# Side-chain swaps in a minibinder against an SRPBCC family protein

The starting design was a 63-residue minibinder, modelled with three β-strands lying against a surface made mostly of strands. Its target was an SRPBCC family protein from Alphaproteobacteria.

Target sequence: MNEFATLLEPGTVRLERMLPASIDTVWLYLTDSEKRGTWLGRGEMELHLGGKVEHLFDHATLSATPEDVPEKYKKYDCTTELLGTITAIDPPRLLAYTWNEGEAPDSEVMFELEPKGDMTLLTITHRKLPNRETIIGVSAGWHVHVGIMIQVLEGKNPPPFWGAFMPMEAEYEKRLP

Starting binder sequence: MEELRRRLAEVATMTVISPLSPNTYKLILRDRRGRPHFLDFEGTEEEFIAAAERLVDRVRAAQ

This is the structural model for those sequences.
Amino acid sequence: MNEFATLLEPGTVRLERMLPASIDTVWLYLTDSEKRGTWLGRGEMELHLGGKVEHLFDHATLSATPEDVPEKYKKYDCTTELLGTITAIDPPRLLAYTWNEGEAPDSEVMFELEPKGDMTLLTITHRKLPNRETIIGVSAGWHVHVGIMIQVLEGKNPPPFWGAFMPMEAEYEKRLP
Amino acid sequence: MEELRRRLAEVATMTVISPLSPNTYKLILRDRRGRPHFLDFEGTEEEFIAAAERLVDRVRAAQ
């Protein structure tokens, strides 16, 4: 299994990861505010088609280990709000919603879950990404955030976000066309 | 619509149809090779069904 996101078509990346939890547990970590806040961002989610999705990102809270945020990312060292709308949902196997990263047109993220014995295969497909810079950032972001989720599911303290993100962003800069 | 779902099942392991608003539809399917396919559609339900059946034909031909 390739742990790196790949470009499926213009504007679309796909990441696959094997998660050490049951499908119902992973679904809870996608949909419950507190559980999602341990690896991505807390916030309310109305679990129906057209429902509102809120993410409140506070990357400094994802690890118990303190971190000096690199100068490049200092402007993101704050709570960031992202709002979206559910575009597809089929519990516990599929969740998709719009993803707005500021002034760019909305992209869309889709999470698919498939049970694999005691584990779950997570597939993230993020499409309608507007340019290469965003594709690189989103790919690195999902890579690091899912890595944090795996650590959390294993009962471990994840690494500080930006220290993991910065080298991963450089890696995707080299890997993606 | 019932016939469309039957045809989708012939080529896909997972299918979701989302009527997002009047005249706005989304189709997601995962084909038997694990590849996702998307249709974002503006138009009537009848027009959406026709577009979705064309997607089914393309997926079938590629398998």

On the binder's first strand, M14 rested against target L94, while S18 and L20 met target loop residue L49 and nearby T87. On the second, K26 lay by target T87, E108 and R127, I28 touched target M110, and R30 paired with target E112. On the third, the G34 backbone hydrogen-bonded to target R14, P36 touched target L8, F38 covered target M110, T125 and R127, and D40 paired with target R127 and K128.

All structures and outcomes here were computed, and none was confirmed by experiment. Each mutant was built from and compared with the best design so far, called the reference. Swaps always name binder residues.

## 1. S18E, L20I, K26Q and I28E

The first mutant combined S18E, L20I, K26Q and I28E. S18 had touched target L49 and hydrogen-bonded to the backbone of target T87, and L20 had leaned on both residues. K26 had lain against target T87, between E108 and R127, and I28 against target M110.

With these swaps introduced, binding was predicted to weaken. The mutant could not be placed reliably on the target. Putting acids at positions that had faced hydrophobic side chains may have been costly, but no single swap could be blamed.

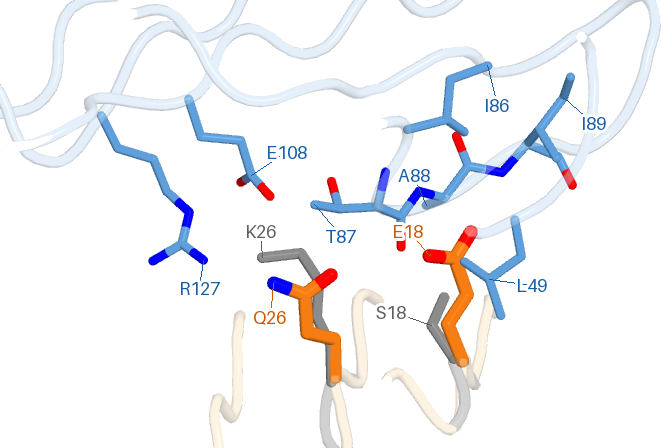
K26Q and S18E are overlaid on the reference pose near target L49, T87, E108 and R127, with old side chains gray, new ones orange and target residues blue. Throughout, dashed lines are the polar contacts of just the one model drawn; the text goes by what most predictions agree on, which may be fewer bonds.

## 2. S18E

S18E was next made alone, replacing the small serine that sat against target L49 and bonded to the T87 backbone.

Predicted binding by this mutant trailed that of the reference, and its pose was uncertain. Glutamate is longer, charged and unable to donate a hydrogen bond as a hydroxyl does, so it probably fitted this close approach poorly.

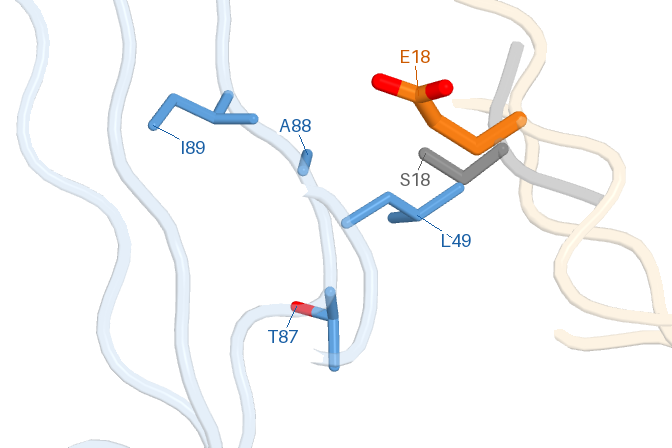
S18E is shown with target L49, T87 and A88.

## 3. F38V

F38V shortened a third-strand residue whose aromatic ring had spread across target M110, T125 and R127.

The computed outcome was negative for binding, and no dependable pose emerged. Valine is hydrophobic and suits strands, but it probably lacked the reach to cover the same patch.

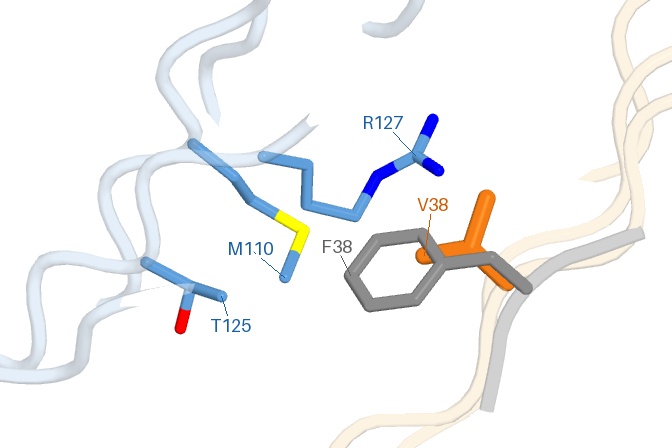
F38V is shown with target M110, T125 and R127.

## 4. D40G

D40G removed the third-strand carboxylate that had formed salt bridges with target R127 and K128.

Predicted affinity turned out lower, with the binder's placement left in doubt. Glycine offers nothing to these positive charges, and its flexibility may also have loosened the strand.

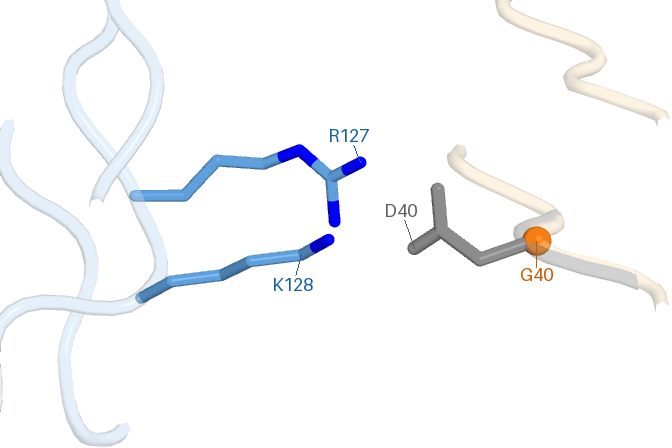
D40G is overlaid on the reference pose beside target R127 and K128.

## 5. L20K

L20K put a long, charged side chain on the first strand, where leucine had nestled against target L49 and T87.

Modelled binding was weaker than that of the reference, and the mutant found no convincing pose. Neither target residue could balance a positive charge, so lysine was probably a poor substitute for a nonpolar contact.

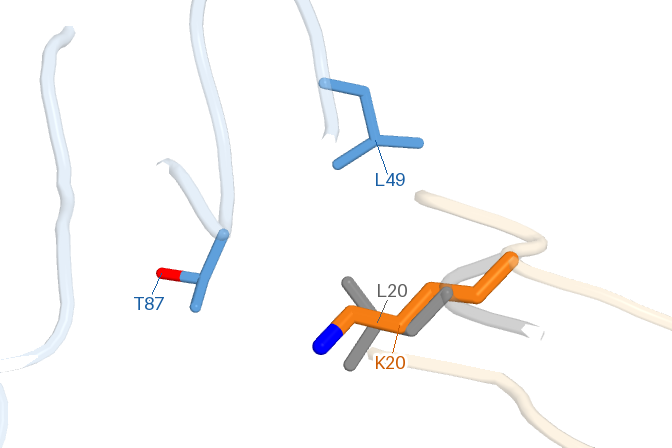
L20K is shown with target L49 and T87.

## 6. F38H

F38H exchanged the phenyl ring lying over target M110, T125 and R127 for a smaller, more polar ring.

Set against the reference, the predicted affinity came out behind, and the docking was unreliable. Together with the valine result, this suggested that the site needed both size and hydrophobicity.

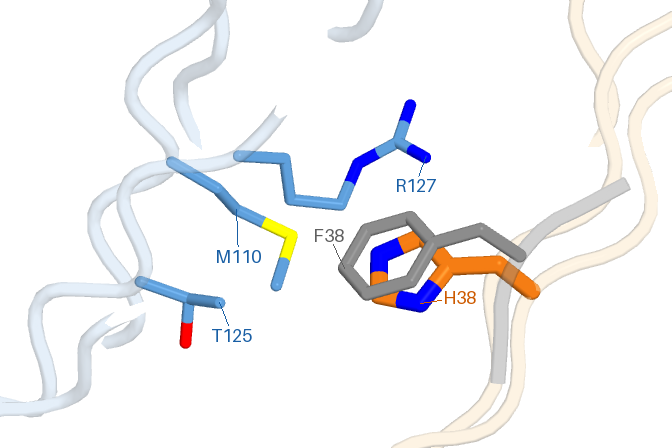
F38H is shown with target M110, T125 and R127.

## 7. S18N

S18N placed a neutral amide where the serine had met target L49 and the T87 backbone.

This swap was expected to weaken binding, and it yielded no trustworthy pose. Asparagine is uncharged and can donate hydrogen bonds, so the extra bulk it shares with glutamate became the likelier problem.

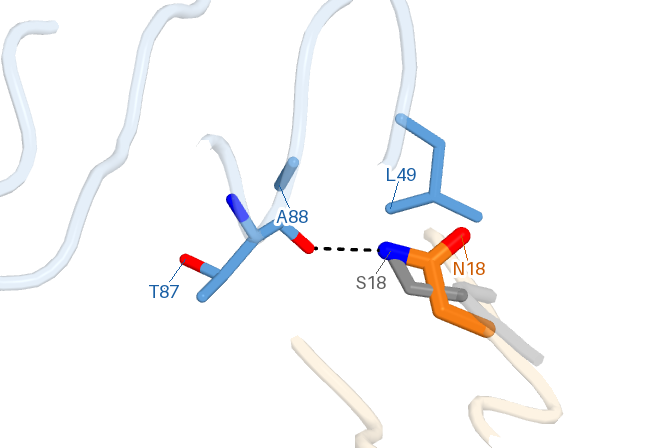
S18N is shown with target L49, T87 and A88.

## 8. R30Y

R30Y replaced a second-strand arginine that had formed a salt bridge with target E112 while sitting near the like charge of target R14.

Predicted binding resembled that of the reference, although the pose was uncertain. Losing an attraction and a repulsion together may have roughly cancelled out. The swap was not kept.

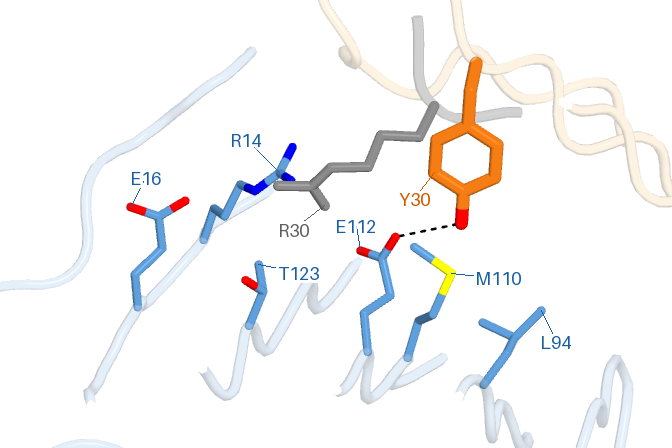
R30Y is shown with target R14, M110 and E112.

## 9. F38E

F38E put an acid in place of the ring that had covered target M110, T125 and R127.

The computed effect on binding was unfavorable, and the complex was poorly defined. Glutamate might in principle pair with target R127, but like valine and histidine it could not supply a broad nonpolar face.

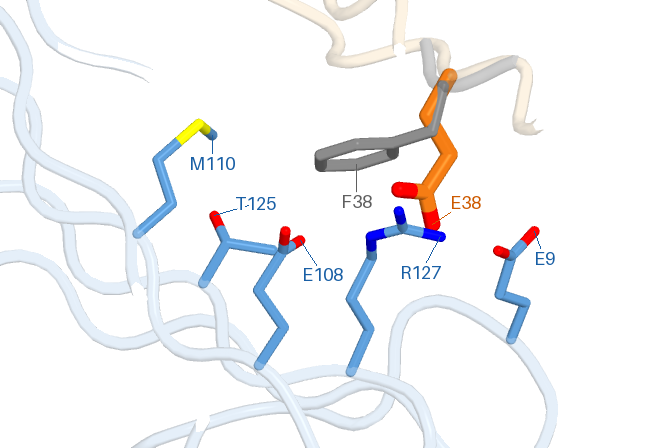
F38E is overlaid on the reference pose among target E108, M110, T125 and R127.

## 10. M14R

M14R introduced a positive charge on the first strand, where methionine had touched target L94.

Predicted affinity turned out higher, and this mutant became the reference. The new arginine formed a salt bridge with target E112, although it also lay near the positive target R93. Reaching E112 apparently outweighed that repulsion and the lost L94 contact.

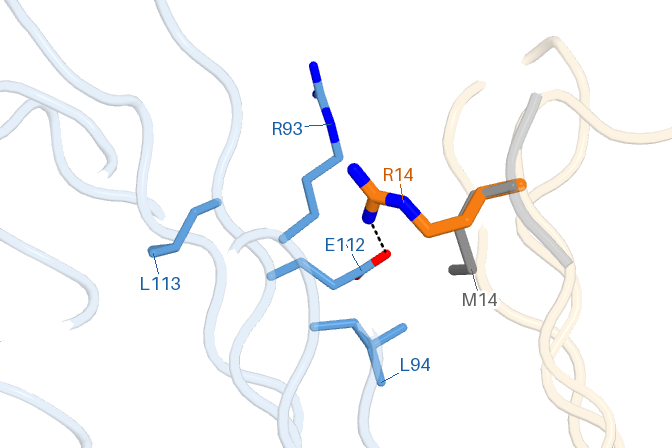
M14R is shown with target R93, L94 and E112.

## 11. P19H

P19H changed a first-strand proline that, in the reference, rested against target L49.

Modelled binding was stronger than that of the reference, and H19 was carried forward alongside binder R14. The histidine only grazed target L49, so the contacts did not explain the gain. Removing proline may have eased a constraint on the strand's backbone.

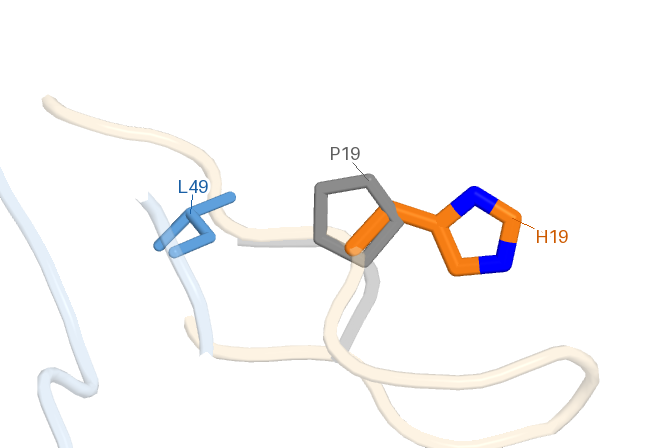
P19H is shown with target L49.

## 12. S18Q, L20Q, I28K and F38D

This mutant combined S18Q, L20Q, I28K and F38D. S18 and L20 had met target L49 and T87, I28 had touched target L94 and M110, and F38 had covered target M110, T125 and R127.

Its predicted affinity came out far behind that of the reference, with no credible pose. Polar or charged groups had replaced hydrophobic ones on every strand, and position 18 had grown. The loss agreed with earlier single swaps but could not be apportioned.

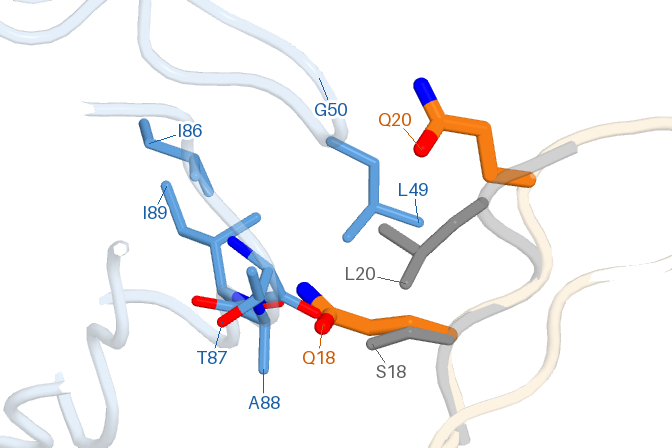
L20Q and S18Q are overlaid on the reference pose near target L49, T87 and A88.

## 13. V16M, L20F, K26A and D40T

V16M, L20F, K26A and D40T were made together. V16 had touched target L94, and L20 target L49 and T87. K26 had contacted target T87 and paired with E108 near R127, while D40 had paired with target R127 and K128.

Binding was predicted to weaken greatly, and the binder's position was unresolved. Crowding at positions 16 and 20 and loss of the D40 charge were plausible causes, but the mutant isolated none of its swaps.

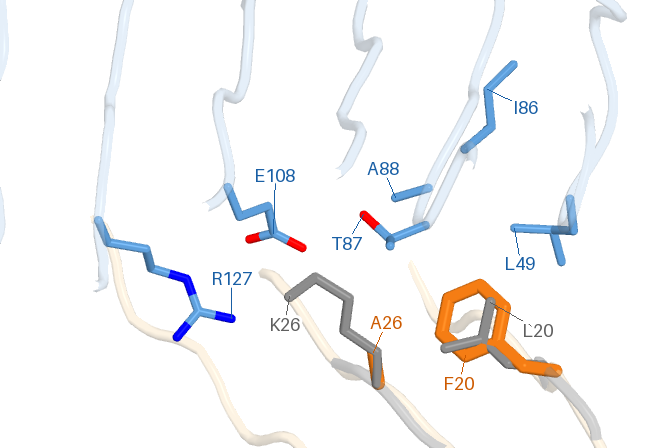
L20F and K26A are overlaid on the reference pose near target L49, T87, E108 and R127.

## 14. V16L

V16L lengthened the first-strand valine that sat against target L94.

Predicted binding fell short of the reference. Leucine kept the L94 contact and also reached target A88 and D90, so touching more of the target did not help. It may have crowded the site or shielded the D90 carboxylate from water, and it favors strands less than valine does.

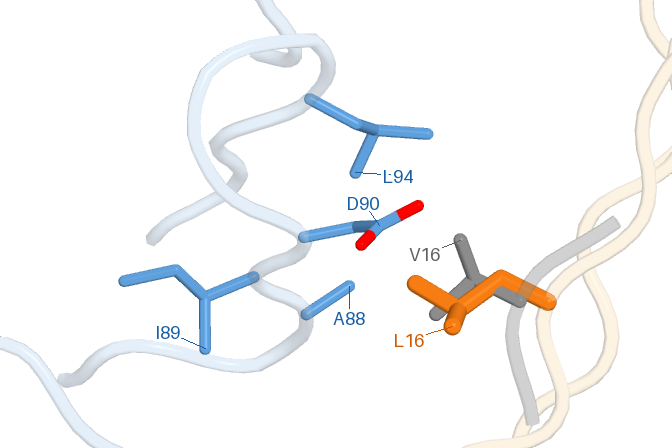
V16L is shown with target A88, D90 and L94.

## 15. K26L

K26L removed a charge from the second strand. The lysine had lain against target T87, forming a salt bridge with E108 close to the positive R127.

The computed outcome was strongly positive for binding, and the mutant became the reference. Leucine kept the T87 contact, and elsewhere binder R30 gained a salt bridge with target E114. The lysine's pairing with E108 had probably been worth less than the cost of holding a partly buried charge near R127.

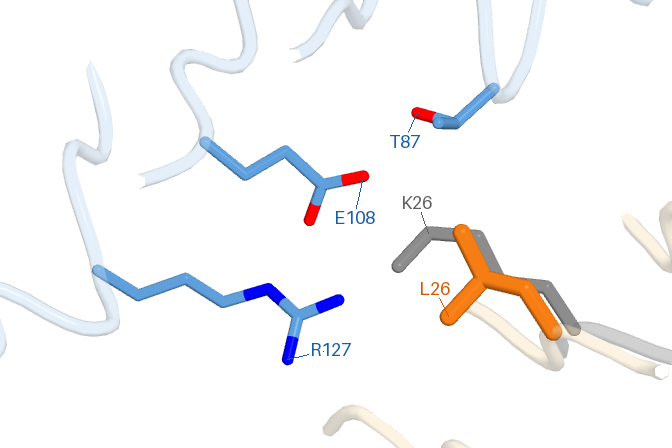
K26L is shown with target T87, E108 and R127.

## 16. R5K, R14W, T15S and R32F

This mutant combined R5K, R14W, T15S and R32F. Binder R14 had paired with target E112 near R93. R5 in the first helix, T15 in the first strand and R32 in a loop had made no lasting contact with the target.

Predicted affinity turned out higher, and all four swaps entered the reference. W14 lay against target R93, L94 and E112 and hydrogen-bonded to E112. K5, S15 and F32 made no persistent contact, and the bridge from R30 to target E114 disappeared. Tryptophan plausibly combined methionine's nonpolar contact with arginine's reach to E112, without the repulsion, but its contribution was not tested alone.

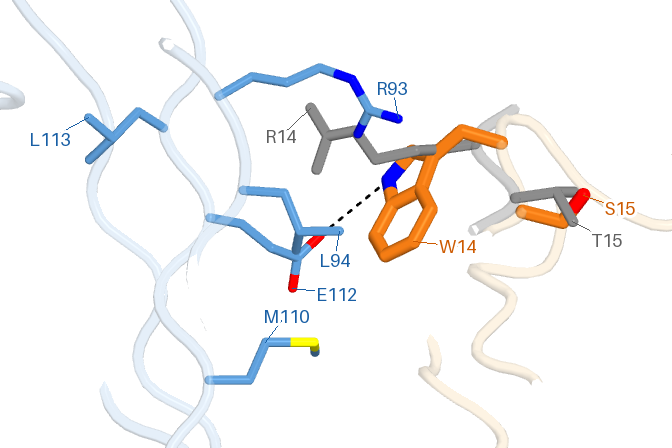
R14W and T15S are shown with target R93, L94 and E112.

## 17. L26K

L26K returned lysine to the position where leucine rested against target T87.

Modelled binding was far weaker than that of the reference. The lysine touched T87 and regained both its salt bridge with target E108 and its closeness to R127. This reversal in a new background supported the inference that a positive charge here cost more than it earned.

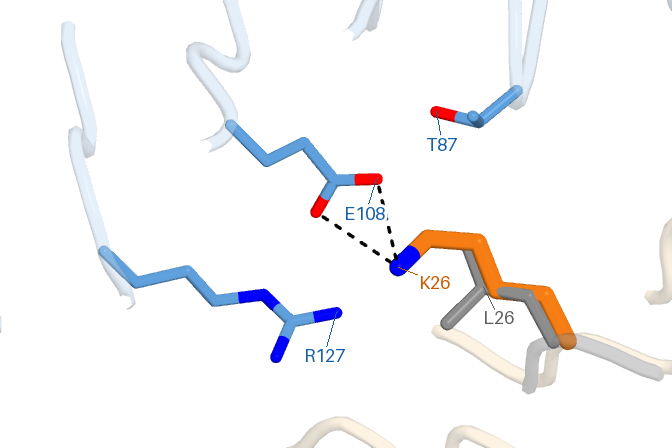
L26K is shown with target T87, E108 and R127.

## 18. S18T

S18T added a methyl group to the serine that touched target L49 and bonded to the T87 backbone.

The predicted affinity came out behind that of the reference. Threonine preserved these interactions, but binder L26 lost contact with target T87. Even this small addition may have nudged the surfaces apart, consistent with the larger residues tried here.

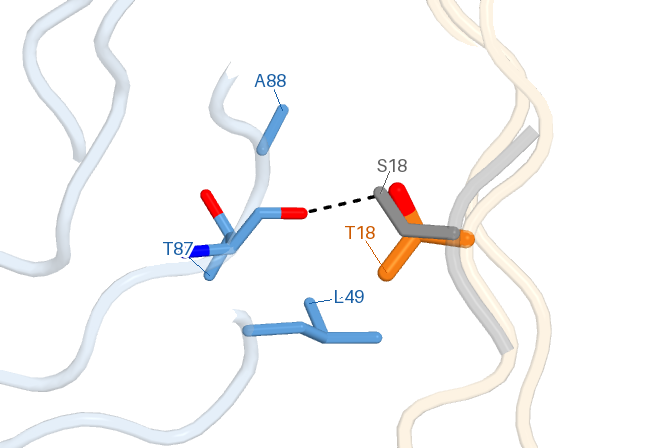
S18T is shown with target L49, T87 and A88.

## What the target wants from a binder

The best design was mutant 16, which differed from the start by R5K, M14W, T15S, P19H, K26L and R32F. Its modelled interface was confident, and it was predicted to bind far better than the starting design.

Final binder sequence: MEELKRRLAEVATWSVISHLSPNTYLLILRDFRGRPHFLDFEGTEEEFIAAAERLVDRVRAAQ

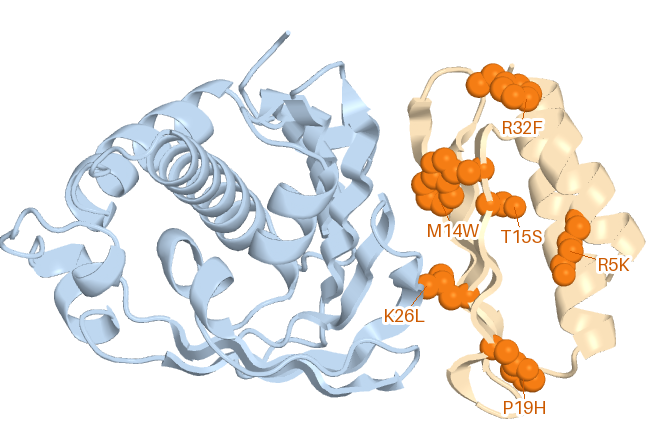
The final complex is shown with the target pale blue, the binder pale orange and side chains that differ from the start as orange spheres.

The predictions favored close nonpolar contact along the binder's strands: L20 against target L49 and T87, L26 against T87, and a large hydrophobic ring at position 38 over target M110, T125 and R127. I28 also met target M110, though it was never changed alone. Small residues suited the apparently tight spots, with valine at 16 and serine at 18.

Polar contacts were favored at particular sites. D40 paired with target R127 and K128 despite lying near E108. At position 14, the preferred designs reached target E112, with tryptophan also covering R93 and L94. Histidine was preferred to proline at 19, while arginine at 30 showed no clear advantage over tyrosine. Binder G34, R35 and P36 engaged target R14, E9 and L8 but went untested.

The predictions argued against extra bulk at 16 or 18, lysine at 20 or 26, a smaller or more polar residue at 38, and glycine in place of the acid at 40. Above all, they favored weighing each salt bridge against its surroundings, since the largest gain from a single swap came from giving one up.